The binder covers a surface made of strands, flanking helices and loops on a SnoaL-like domain-containing protein, where hydrophobic side chains lie among polar and acidic ones. The 68-residue minibinder meets it mainly through its first strand and second helix.

Target sequence: MVGFAGLWSRDGIIEFPFATANYPQRVEGRDAIENYLCDYPDLADVQTINDQTVHNTTDPDVVVVEFEVAGVVVRTGRPYQMRYIAVVTARDSEITRYRDYWSPQAAAEAFGGLEEFSAALISGESNA

Starting binder: SKRRRFELSLDLVDVEEQVRELREIPGVSYEVDRERGILTVEVDSDDPRKINGLFLMMVLNYIRKRRR

The two are predicted to dock like this:
Amino acid sequence: MVGFAGLWSRDGIIEFPFATANYPQRVEGRDAIENYLCDYPDLADVQTINDQTVHNTTDPDVVVVEFEVAGVVVRTGRPYQMRYIAVVTARDSEITRYRDYWSPQAAAEAFGGLEEFSAALISGESNA
Amino acid sequence: SKRRRFELSLDLVDVEEQVRELREIPGVSYEVDRERGILTVEVDSDDPRKINGLFLMMVLNYIRKRRR
Repeated sequence: MVGFAGLWSRDGIIEFPFATANYPQRVEGRDAIENYLCDYPDLADVQTINDQTVHNTTDPDVVVVEFEVAGVVVRTGRPYQMRYIAVVTARDSEITRYRDYWSPQAAAEAFGGLEEFSAALISGESNA
Repeated sequence: SKRRRFELSLDLVDVEEQVRELREIPGVSYEVDRERGILTVEVDSDDPRKINGLFLMMVLNYIRKRRR
């Protein structure tokens, strides 16, 4: 299936527990998640995902994934490389919850600073 | 079109099942390196969401296998 729409539960949720106040704290519902995933490549062009480690939990539906992402910040052309932790819940062969842990400091540095990061989030159309 | 890639440890996946799913996806190629213990996946697509979708598929497949 193109775009992998069947991966998300209809009532699925992405959360950003370490994000700054001006970043979304969560995105609820399959349609909203797909829109979010459609839009973020205008900010960051992901080129590689590697170095994955998966940790089991006592809940068979929940795993913790560590991984590395490298790519390019679209607005500035700067290379970036960040490590993530995702706490992922799946039921009925669909993802129901994805908690996306990343360093806001590392994200801000990748965009050239906290002000640059905030500006990129608020306005994808506006030239800063 | 842009080429994107990810590498994953063969320890994380059932290689035969993972490769079978990858064959069904247009614009995706793969290479299994058993000596390094790595499956490399390359994505040749104008849709940058495809690499994220492949990562999520791997995670979902991992969870499903735990339940078996």

All structures and binding effects here are computed predictions, and experiments might show something different.

Problem: What is the expected effect of I63L on binding?

Solution: It is expected to enhance binding, and this design becomes the current lead. In the binder's second helix, Ile63 rests against target Asp61, Val63 and Ala90, whereas leucine keeps only Val63. Binder Arg66 also loses hydrogen bonds to the target backbone. These losses do not explain the gain.

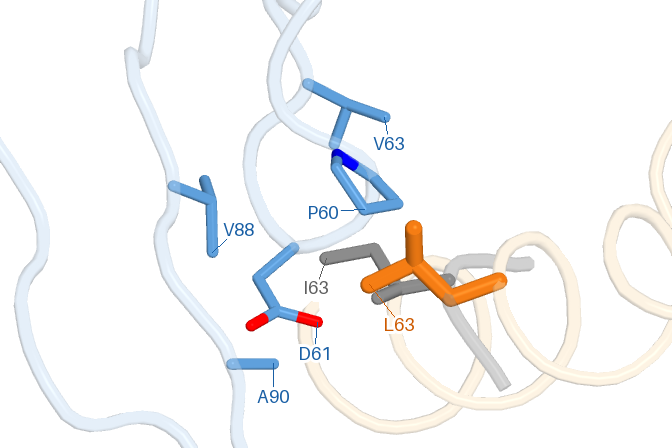
I63L is shown with the old side chain gray, the new one orange, and target Pro60, Asp61, Val63, Val88 and Ala90 blue. The close-ups each come from a single predicted structure, whose polar contacts are dashed; only those that persist from model to model count as bonds in the text.

Problem: How does L8H/I51L compare with the current lead?

Solution: Predicted binding is improved, and both mutations carry forward. On the first strand, binder position 8 only grazes target Gln52 before and after. In the second helix, Leu51 retains isoleucine's contacts with target Val46, Thr48 and Ile49 and adds Gln47. Leucine's branching may fit this strand better, though the step isolates neither mutation.

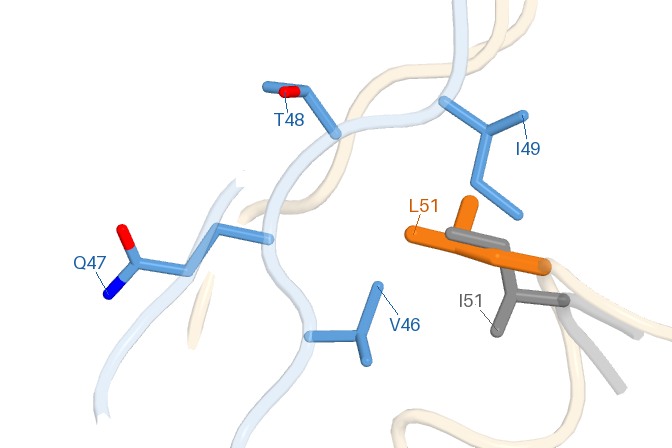
I51L is shown beside target Val46, Gln47, Thr48 and Ile49.

Problem: After I25M, does the binder attach better than before?

Solution: No, it is predicted to attach about as before, so the lead stays. Binder Ile25, in a loop, touches target Phe4. The longer methionine also reaches target Met1, with no evident benefit.

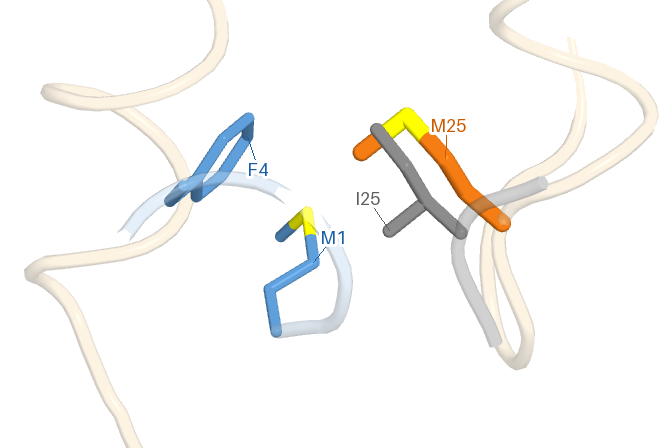
I25M appears with target Met1 and Phe4.

Problem: Does L51A/R64I push affinity up or down?

Solution: Far down, by prediction, and the pair is discarded. Both positions lie in the second helix. Alanine gives up Leu51's packing along target Val46 to Ile49, while Ile64 settles against target Ser93, which arginine only brushes. Binder Asn52 also loses its hydrogen bond to target Tyr40. Lost hydrophobic packing is a plausible cause, but either mutation may contribute.

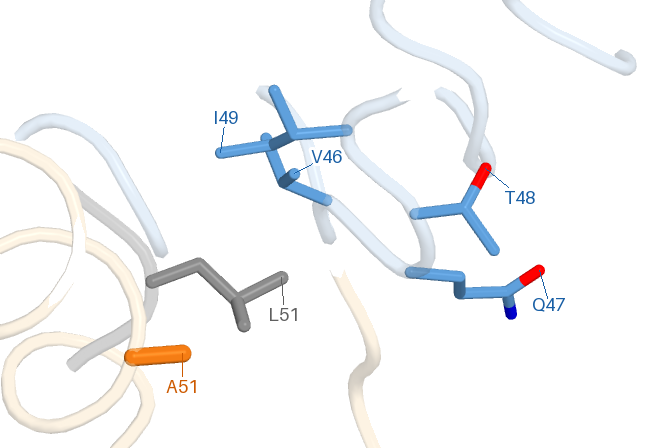
L51A faces target Val46, Gln47, Thr48 and Ile49.

Problem: Is binding better after E7D/P48D, or not?

Solution: It is predicted to be much worse, so neither is kept. On the binder's strand, Asp7 preserves the backbone hydrogen bonds to target Ile49 and Gln52. In the second helix, Pro48 touches target Pro41 and Val46, but aspartate keeps only Pro41. A charge may suit this nonpolar patch poorly, although its effect cannot be separated from shortening Glu7.

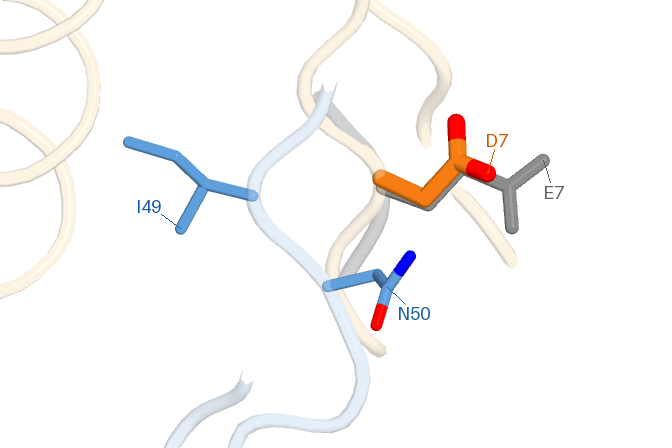
E7D is drawn with target Ile49 and Asn50.

Problem: What effect should we expect from F55S?

Solution: It is expected to diminish binding, and Phe55 stays. From the second helix, its ring lies against target Val65, Phe67 and Tyr98. Serine loses these contacts and gains a backbone hydrogen bond to target Gln52, probably poor compensation for vacating a hydrophobic, partly aromatic patch.

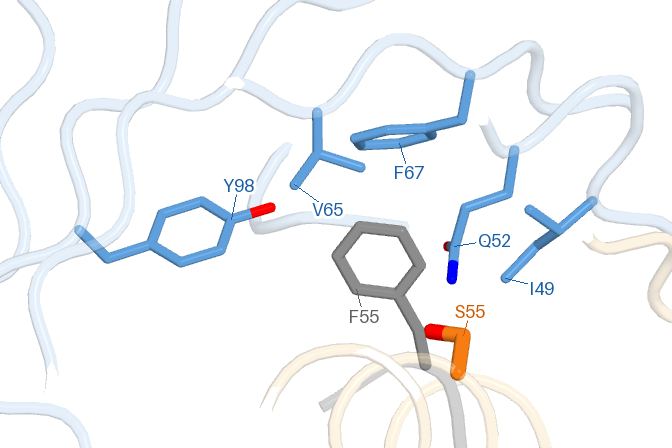
F55S is shown among target Ile49, Gln52, Val65, Phe67 and Tyr98.

Problem: How does M57L/R64E fare relative to the current lead?

Solution: Predicted binding is severely impaired, and both second-helix mutations are dropped. Binder Met57 touches target Leu7, while leucine finds no lasting partner. Glu64 gains a hydrogen bond to target Ser93 but reverses arginine's charge. Methionine's reach, arginine's charge or both may matter.

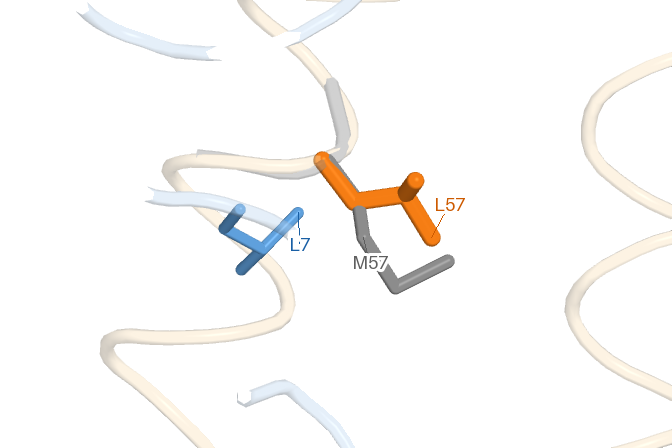
M57L appears beside target Leu7.

Problem: Does the binder hold the target better after H8V?

Solution: No, its modelled hold is about the same, and His8 remains. Valine on the binder's strand packs against target Gln52, which histidine only skims, but the closer contact brings no clear advantage.

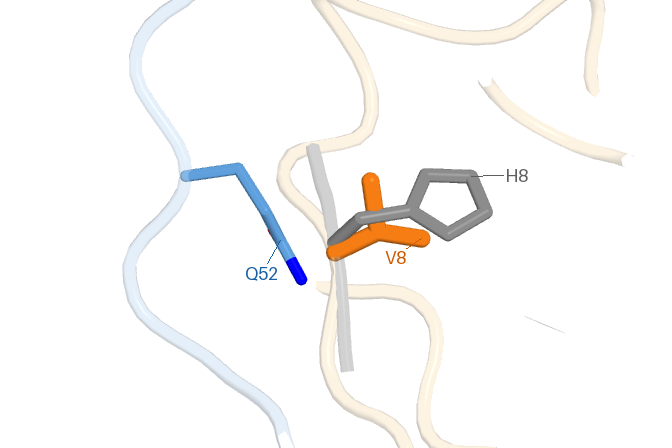
H8V is drawn with target Gln52.

Problem: Which way does F55T move affinity?

Solution: Down, in the prediction, so the lead is unchanged. Threonine touches target Ile49 and Gln52, with a backbone hydrogen bond to the latter, but loses Val65, Phe67 and Tyr98. Like serine, it seems too small and polar to replace the binder's ring.

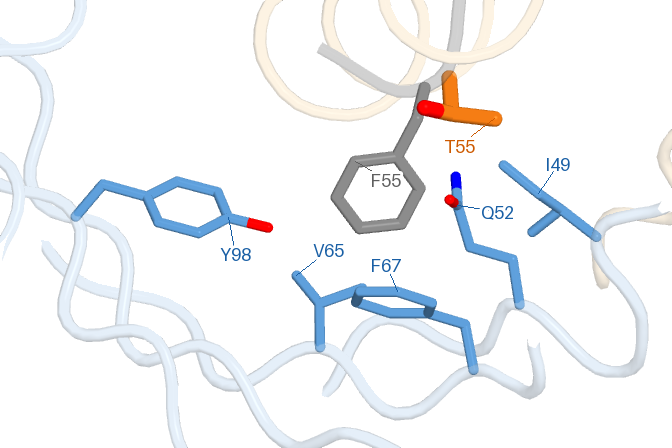
F55T is shown with target Ile49, Gln52, Val65, Phe67 and Tyr98.

Problem: Is binding better with L12M?

Solution: No, it is computed to be far worse, and Leu12 is retained. Either side chain reaches target Val54 from a binder loop, but with methionine, binder Leu51 loses target Val46 and Gln47. The local contact does not explain so large a drop; the binder may sit differently.

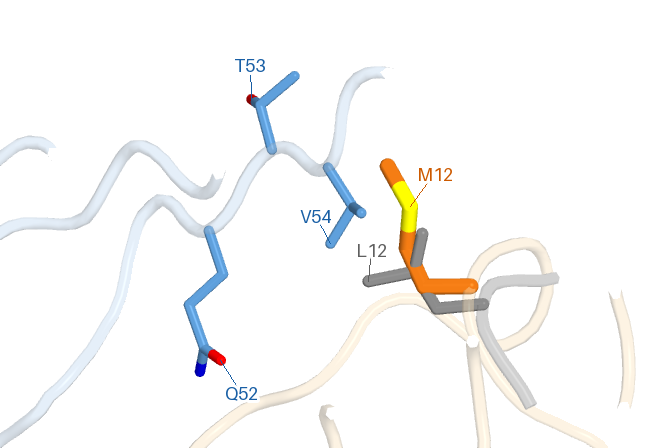
L12M appears near target Gln52, Thr53 and Val54.

Problem: What is F6M expected to do to binding?

Solution: It is expected to have essentially no effect and is not adopted. Phenylalanine and methionine both lean on target Ile49 from the binder's strand, suggesting that this hydrophobic contact does not require a ring.

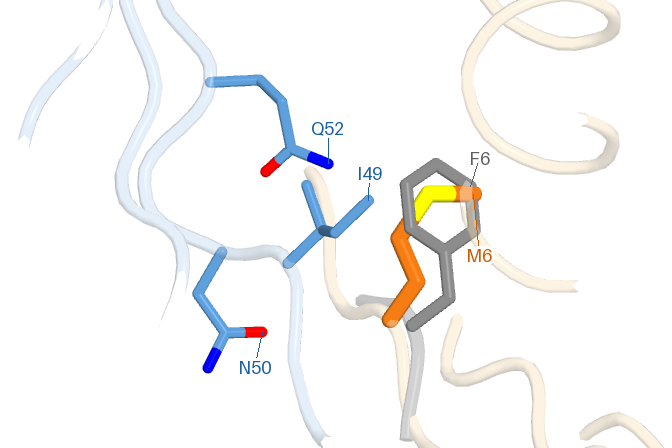
F6M is drawn beside target Ile49, Asn50 and Gln52.

Problem: What is the likely outcome of L10A/Q18F against the current lead?

Solution: Predicted binding improves, and this step supplies the new lead. Neither binder position 10, in a loop, nor 18, in the first helix, makes steady contact with the target before or after. Elsewhere, binder His8 and Phe55 gain packing against target Gln52, and binder Met57 against target Phe4. An indirect adjustment is plausible, with neither mutation individually credited.

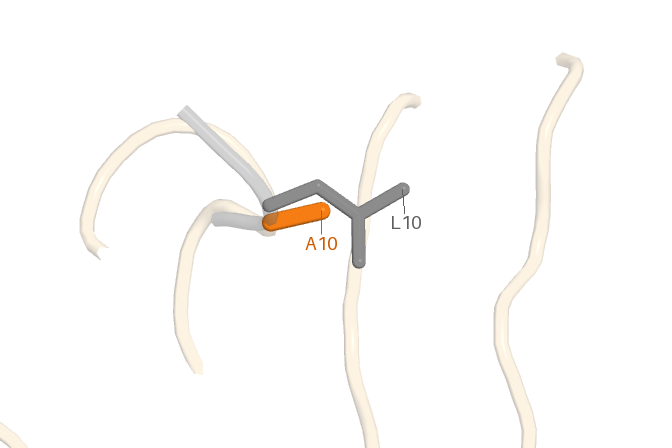
L10A is shown with no target residue near enough to draw.

Problem: Does E7K/L54A make the binder attach better?

Solution: No, it is predicted to attach far less well, and the pair is set aside. Binder Lys7 keeps backbone pairing with target Ile49 and adds Gln52. Position 54, in the second helix, hardly meets target Phe4 either way. Binder Leu12, Pro48 and Arg49 lose target Val54, Val46 and Tyr40, respectively. Charge reversal or lost leucine bulk may disturb the fit.

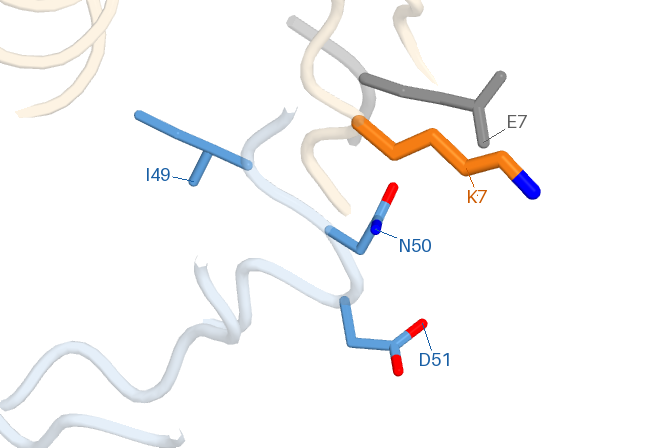
E7K appears with target Ile49, Asn50 and Asp51.

Problem: Does D47E/R49Y raise or lower affinity?

Solution: It lowers predicted affinity, so the lead stands. Binder loop position 47 has no stable target contact with either acid. In the second helix, Arg49 stretches along target Leu37, Cys38, Tyr40 and Pro41, while tyrosine keeps only Cys38. A rigid ring may follow this surface less well, though D47E could share responsibility.

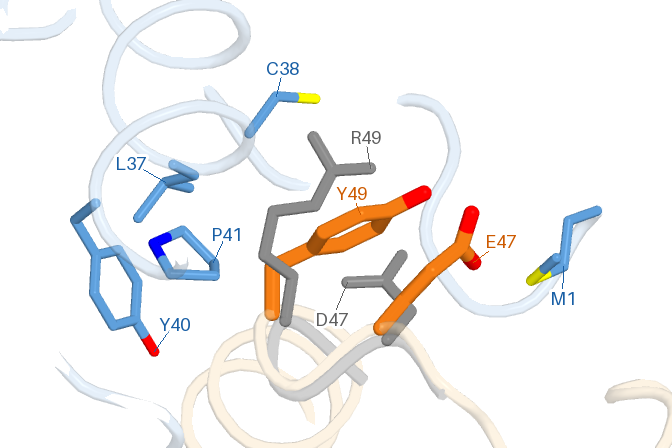
D47E/R49Y is shown with target Met1, Leu37, Cys38, Tyr40 and Pro41.

Problem: Is binding better after F55Y/L60A, or not?

Solution: Modelled binding is much worse, and neither mutation survives. Binder Tyr55 retains target Val65, Phe67 and Tyr98, hydrogen bonding to the last, but loses Gln52 and Ala86. Further along the helix, alanine surrenders Leu60's contacts with target Leu7, Ser93, Glu94 and Ile95. That gap, a hydroxyl in hydrophobic surroundings, or both could be costly.

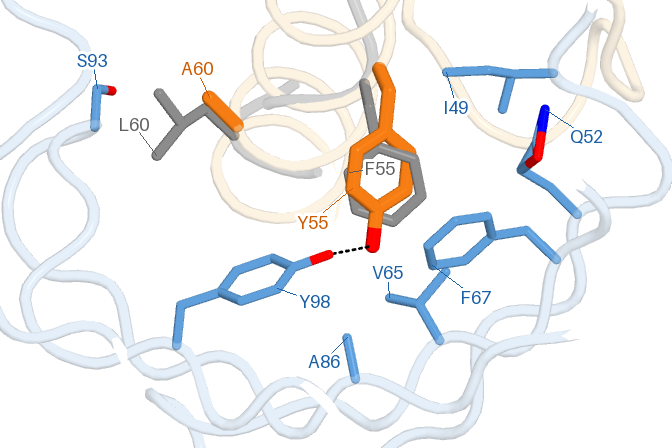
F55Y/L60A is drawn with target residues including Val65, Phe67, Ala86, Ser93 and Tyr98.

Problem: What effect on binding is expected from R4A/E7L?

Solution: It is expected to diminish binding greatly, and both strand mutations are rejected. Alanine removes binder Arg4's salt bridge to target Asp45, its hydrogen bond to the Val46 backbone and its packing against Gln47. Binder Leu7 touches target Asp51 but no longer pairs with Ile49. Together, these losses probably loosen the strand.

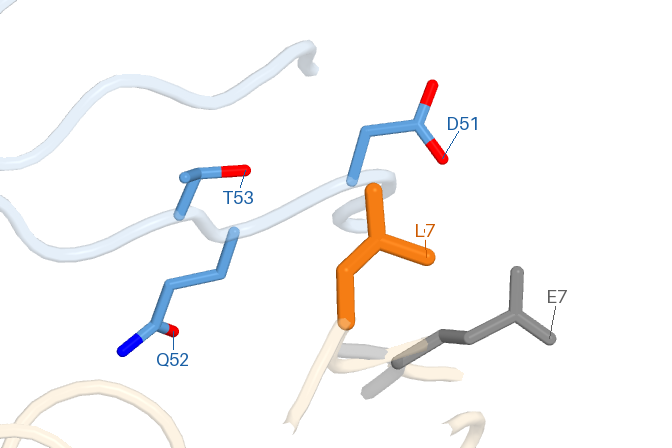
E7L is shown near target Asp51, Gln52 and Thr53, with the old binder laid onto the new pose.

The best design carries L8H/L10A/Q18F/I51L/I63L. It is predicted to bind far better than the start, with a confidently modelled interface.

Final binder: SKRRRFEHSADLVDVEEFVRELREIPGVSYEVDRERGILTVEVDSDDPRKLNGLFLMMVLNYLRKRRR

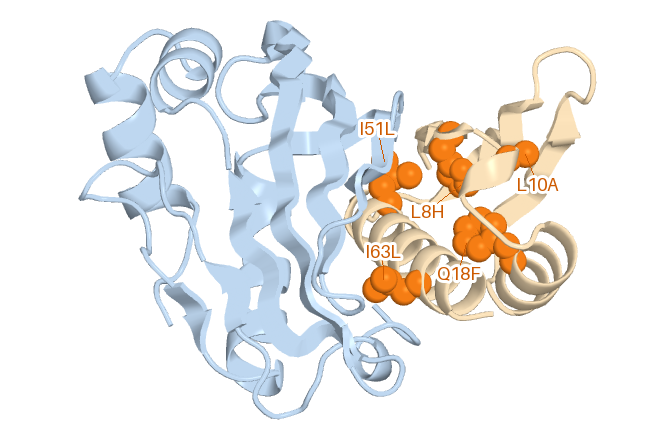
The whole final complex shows the target pale blue, the binder pale orange and side chains changed from the start as orange spheres.

For this target, the predictions favor a binder strand whose positions 5 and 7 pair with the backbone of target Gln47 and Ile49, with Arg4 meeting target Asp45. Beside it they favor a helix bearing large hydrophobic side chains. Single mutations support phenylalanine at helix position 55 and leucine at loop position 12. Support for Pro48, the long Arg49, Leu51, Met57 and Leu60 is less direct, coming from contacts and paired mutations. Leucine is preferred to isoleucine at binder position 63, while positions 6, 8 and 25 tolerate the hydrophobic replacements tried.

The predictions discourage small polar residues at binder position 55, methionine at 12 and, more tentatively, trimming interface leucines to alanine. Replacing binder Glu7 or Arg64 also calls for caution, since every pair that does so fares far worse. An added hydrogen bond or contact alone is no assurance of better predicted binding.